A phenylalanine in a loop, flanked by two acidic residues, is the landmark of this site on a bacterial large polyvalent protein associated domain-containing protein. Structures and binding outcomes here are all predictions, untested by experiment.

The target: MTNYTFEEIKGLLLKSIQEHDFESELRLCFHDNPNEYMIIIYDDHCSFQRCGNPKEASGEYNYESLDELYKAQQVDGIVLERDWGKIKELQCTDFDILGLWD

The starting design, a helical minibinder: SKKSKREILMKMLEHIIEELEKLLRDIERVKREKGGDFEEELEDLEEETEETLEEAEEMEERGEFDSEEIKKFKRRLRKFEFRFREILGELEQ

A model of the two together, with the target as the first chain:
Amino acid sequence: MTNYTFEEIKGLLLKSIQEHDFESELRLCFHDNPNEYMIIIYDDHCSFQRCGNPKEASGEYNYESLDELYKAQQVDGIVLERDWGKIKELQCTDFDILGLWD
Amino acid sequence: SKKSKREILMKMLEHIIEELEKLLRDIERVKREKGGDFEEELEDLEEETEETLEEAEEMEERGEFDSEEIKKFKRRLRKFEFRFREILGELEQ
């Protein structure tokens, strides 16, 4: 279970791009799922994809907003709004370097 | 604040350089271990990664860069990593 809510993560992603002009890459993994996933924030959109499985396409999909990404059905049937409590770990080296979280 | 932003940008560039170096080591290892089947694709990726590393190192040495240049390198690194992962997936088939 993650120590951050989606609203907190949304705030950090938006701060990274809006205040620091940096396209942060947030990695997620879930309980009972060996795959790793990634959210990337851009100036005017964001994306979700699977990473860490070299045998299958990433399923990358772009969204106009993080709220849209949160509610959408993703690769592997993930829906972040439903599945947020199933997150095992969040990692973002970019946030560490930017000093956005501890 | 200006000092903080410049320090942050330098740390980002240093991190990108470290990740490019790691990717090169991984490419070289896979070329050695798997040989043959995707050697040309791995060599092309290695060459592009080396060129980008040289550009990043020159920028680090010069010390004059902005967030747009850092984003350019990060986007290129991400594309290289995805190409590498795709090649690995094909080698396992």

The binder's first and third helices meet at that phenylalanine, F22, and the third runs on across the target's strands. Each design mutates the current lead and is compared with it.

Q: Does K71->E/R75->N enhance predicted binding?

A: No, it reduces it sharply. In the third helix, K71 forms salt bridges with the target's D21 and D43, and R75 with its E23. The variant finds no reliable pose, probably because an acid and an amide cannot complement this acidic patch.

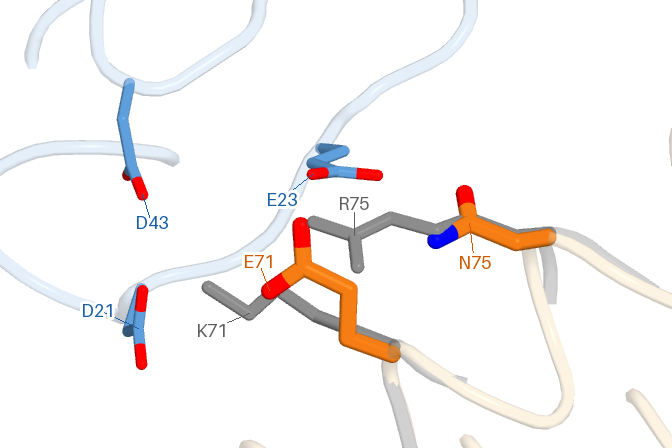
K71->E/R75->N overlaid on the earlier pose near D21, E23 and D43, with old side chains gray, new ones orange and target residues blue. Dashes in these pictures mark polar contacts in a single prediction; the text goes by what most predictions agree on, which may be fewer bonds.

Q: What is the predicted binding consequence of K11->E?

A: Improvement. This first-helix position only grazes the target's I97 as either residue, but the binder's K3 gains a hydrogen bond to the I97 backbone. The benefit may be indirect. This design takes the lead.

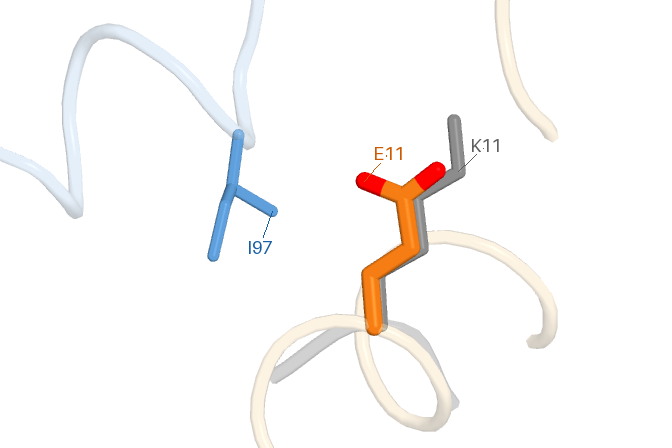
K11->E beside the target's I97.

Q: Is E81->P predicted to be favourable or unfavourable for binding?

A: Unfavourable. The third helix loses a salt bridge to the target's R27, and proline makes no lasting contact in exchange. It may also strain the helix.

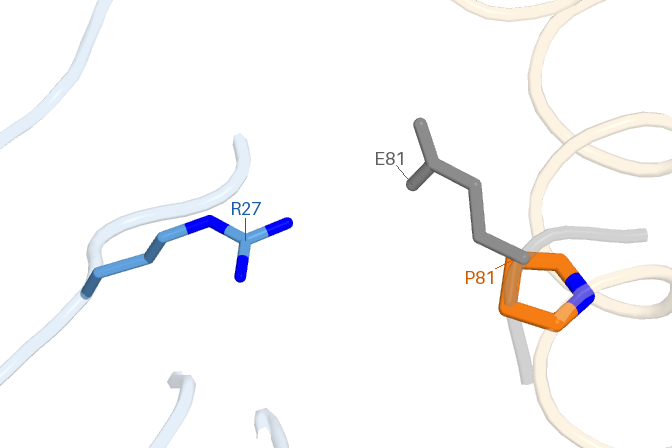
E81->P near the target's R27.

Q: Does S67->K/R78->Q strengthen modelled binding?

A: No, it weakens it. Position 67 trades a hydrogen bond with the target's D21 for packing on F22. R78 lies against the target's E25 and I40 and pairs with E25's charge, whereas glutamine only skims the strands. The pose shifts, and either mutation could be responsible.

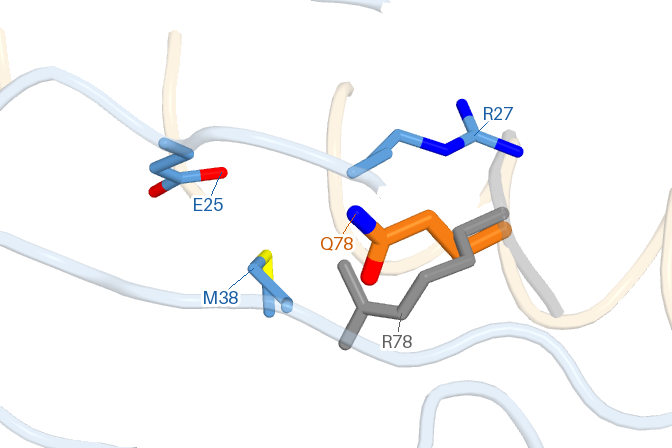
R78->Q near the target's E25, R27 and M38, with the old binder overlaid on the new pose.

Q: What verdict sums up predicted binding after K3->P/E11->Y/E81->K?

A: Decline. Proline in the binder's opening loop loses the hydrogen bond to the target's I97, which tyrosine still only brushes. Lysine at 81 cannot pair with the target's R27. All three may contribute.

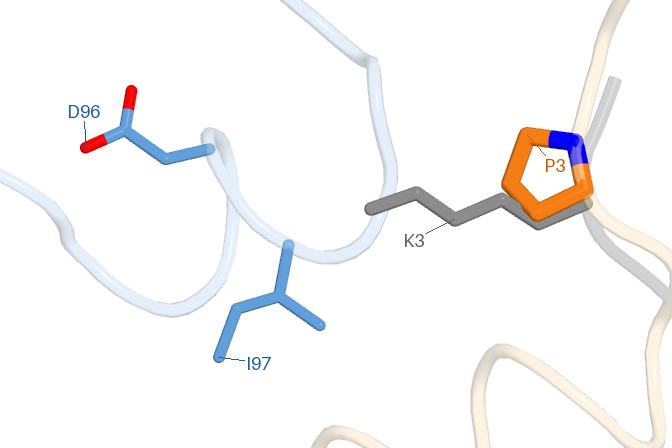
K3->P near the target's D96 and I97.

Q: Do the predictions count E11->R/E90->D as favourable or unfavourable?

A: Unfavourable. Arginine does pack on the target's I97, but the shorter aspartate loses a faint touch on P54, and the binder's I8 and L9 leave F22 as other residues move in. These mixed changes offer no clear explanation.

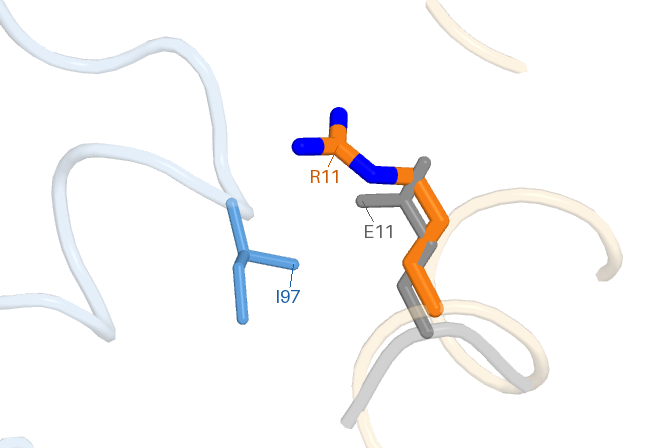
E11->R beside the target's I97.

Q: Is M12->Q/R78->Q expected to enhance binding?

A: No, it greatly reduces it, leaving no dependable pose. M12, in the first helix, rests on the target's F22, D94 and I97. Glutamine plausibly suits that largely hydrophobic patch poorly, while the second mutation removes the charge that pairs with the target's E25.

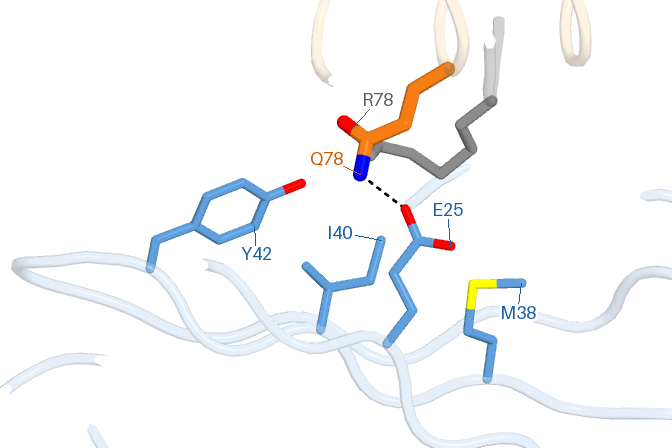
R78->Q near the target's E25, M38, I40 and Y42.

Q: What is the computed effect of R85->P on binding?

A: None, or nearly so. Arginine packs on the target's G52 but lies near the like-charged R27, while proline just grazes G52 and P54. Lost packing and relieved repulsion may cancel. The lead stays.

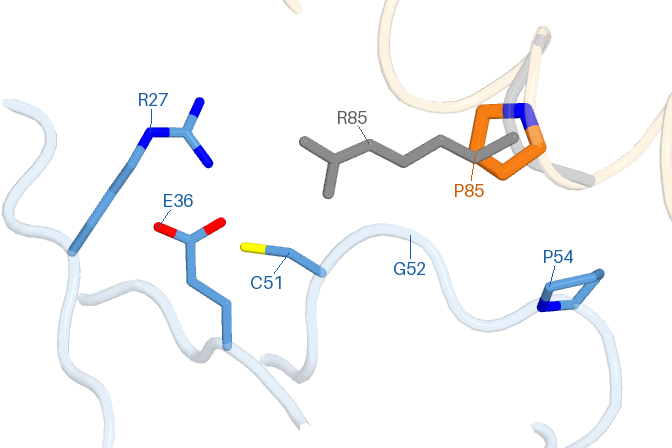
R85->P near the target's R27, G52 and P54.

Q: Is K3->E/R78->M favourable or unfavourable for predicted binding?

A: Strongly unfavourable. Position 3 loses its hydrogen bond to the target's I97. Methionine gives up the E25 salt bridge and settles against the target's R27, M38, C51 and G52 as the pose shifts. The new packing apparently cannot replace the lost polar contacts.

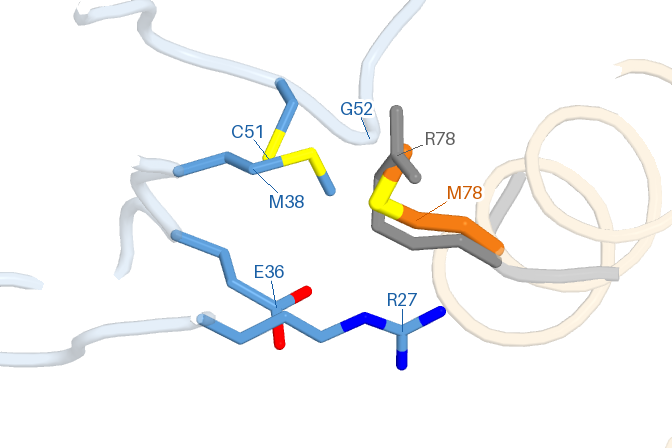
R78->M near the target's R27, M38, C51 and G52, with the old binder overlaid on the new pose.

Q: Does M12->F/E86->Y enhance modelled binding?

A: Yes, it does. Phenylalanine keeps methionine's contacts with the target's F22, D94 and I97 and also reaches L98. Tyrosine, late in the third helix, packs on the target's P54, where glutamate had no stable partner. Both rings plausibly bury more nonpolar surface, and the pair is carried forward.

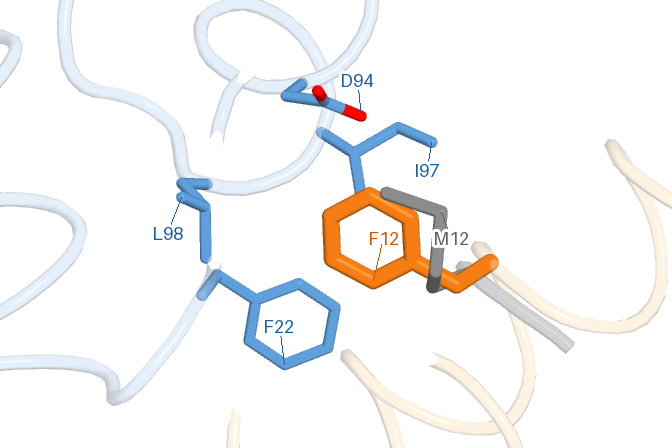
M12->F among the target's F22, D94, I97 and L98.

Q: What verdict describes predicted binding after I8->V/K74->V/F82->L?

A: Decline, and a steep one. The smaller valine at 8 loosens its hold on the target's L98. Valine at 74 packs on F22 but forfeits a salt bridge to D94 and a hydrogen bond to the E23 backbone. Leucine at 82 loses the target's M38, C51 and G52. The blame cannot be divided.

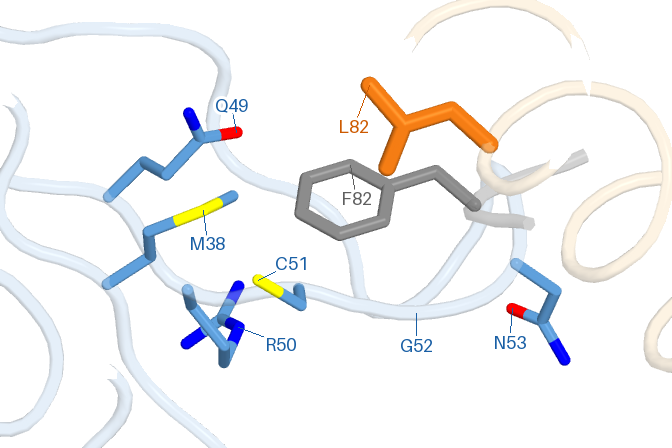
F82->L near the target's M38, C51 and G52.

Q: Is R85->F modelled as favourable or unfavourable?

A: Unfavourable. In this lead, arginine forms a salt bridge with the target's E36 as well as packing on G52. Phenylalanine loses both and hardly reaches P54. That bridge, not seen in the lead when proline was tried, may explain the different outcome.

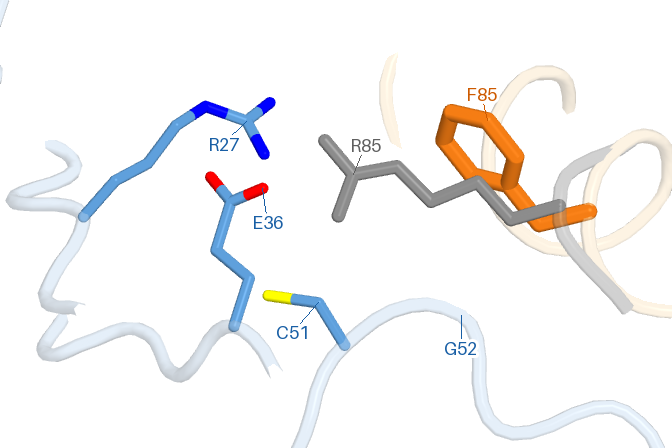
R85->F near the target's R27, E36 and G52.

Q: Does H15->Y/S67->T/F82->L enhance predicted binding?

A: Yes, and it becomes the current lead. Tyrosine in the first helix keeps histidine's contacts with the target's T93 and I97. Threonine exchanges the D21 hydrogen bond for packing on D21 and F22, and the binder's K71 also meets F22. Leucine retains only the target's C51. Closer packing around F22 may be the gain, and F82->L evidently need not be harmful.

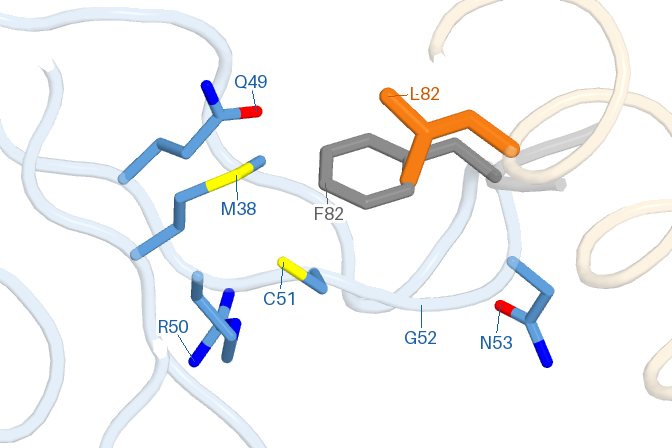
F82->L near the target's M38, C51 and N53.

Q: What does I70->L do to computed binding?

A: Decline, a large one. Both isomers pack on the target's F22, but with leucine the binder's K71 and K74 lose that ring, and K71 loses its hydrogen bond to the D21 backbone. Isoleucine's shape seems to let its neighbours seat properly.

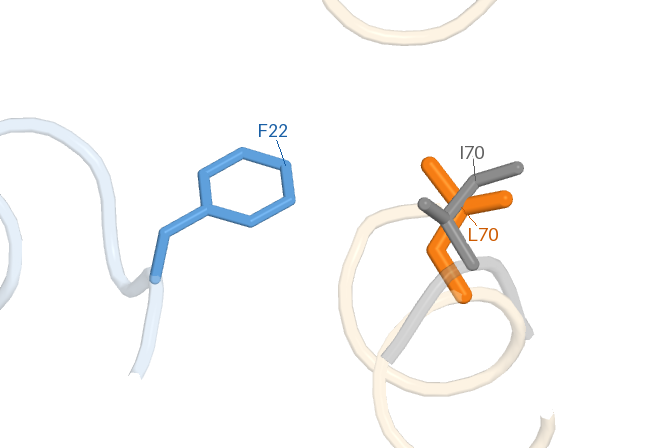
I70->L against the target's F22.

Q: Is K34->E/F73->V expected to be favourable or unfavourable?

A: Neither; it looks neutral. These positions, in the first and third helices, make no sustained target contact before or after. The binder's K74 trades packing on F22 for a salt bridge with E25, and the lead stands.

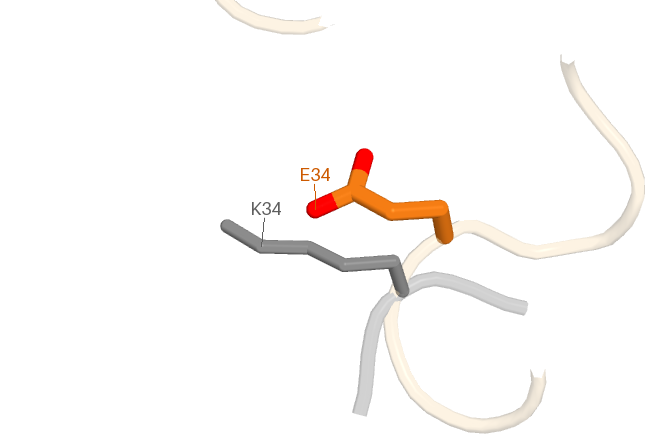
K34->E, with no target residue close enough to draw.

Q: Does R62->E/G89->N improve predicted binding?

A: Yes, it does. Position 62, in the second helix, stays off the target, and 89 merely moves from brushing the target's N53 to brushing C51. Elsewhere, the binder's E48 and K74 gain salt bridges to K55 and E25, and L82 forms a backbone hydrogen bond with N53. The effect looks indirect, and both mutations are kept.

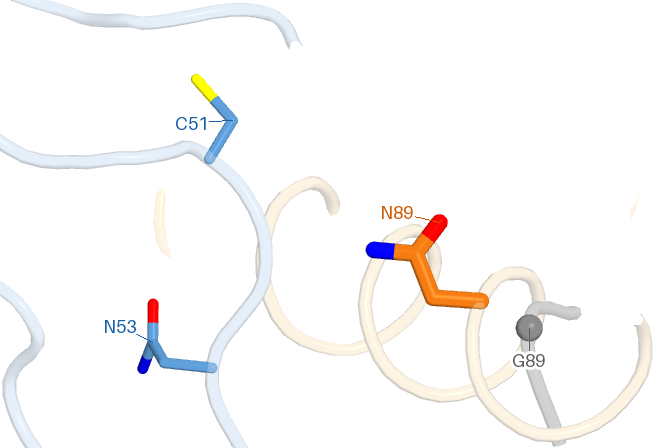
G89->N near the target's C51 and N53.

Q: What is the prediction for binding with R78->M/Y86->D?

A: Decline. Methionine still touches the target's E25 and M38 but loses I40 and the salt bridge. Aspartate hydrogen-bonds to the N53 backbone but gives up tyrosine's packing on P54. The binder's E48 and L82 also lose their recently gained bonds, so the lead holds.

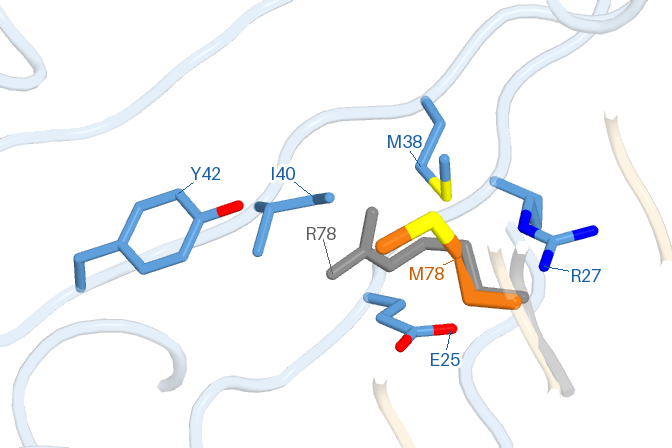
R78->M near the target's E25, M38 and I40.

The best design carries K11->E/M12->F/H15->Y/R62->E/S67->T/F82->L/E86->Y/G89->N. It is predicted to bind far better than the start, with a confidently modelled interface.

Its sequence: SKKSKREILMEFLEYIIEELEKLLRDIERVKREKGGDFEEELEDLEEETEETLEEAEEMEEEGEFDTEEIKKFKRRLRKFELRFRYILNELEQ

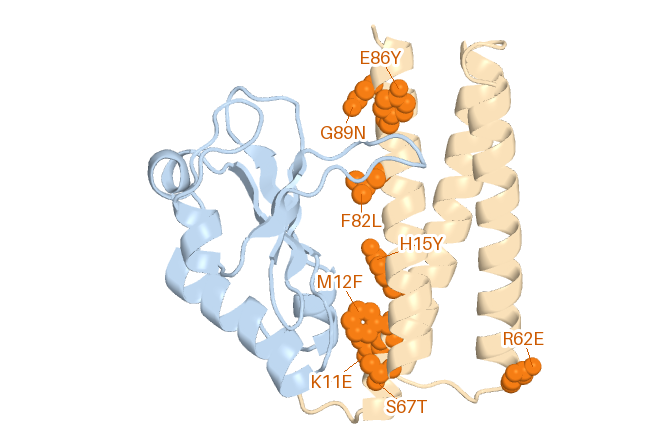
The final complex, with the target pale blue, the binder pale orange and side chains that differ from the start as orange spheres.

So what does this target want? The predictions favour nonpolar packing on its F22, I97 and L98, supplied by the binder's I8, L9, F12, Y15 and especially I70, where even leucine fares badly. They favour positive side chains at binder positions 71, 74, 75 and 78, facing the target's D21, E23, E25 and D94, and glutamate at 81 opposite its R27. At the edges, they favour E11, K3 reaching the I97 backbone, R85 rather than phenylalanine, and Y86 against the G52 to P54 loop.

They argue against a polar residue at 12, proline or lysine at 81, and stripping charge from the third helix's basic row. Every design lacking R78 is predicted to bind worse, though, like much of this advice, that rests on mutations made in combination.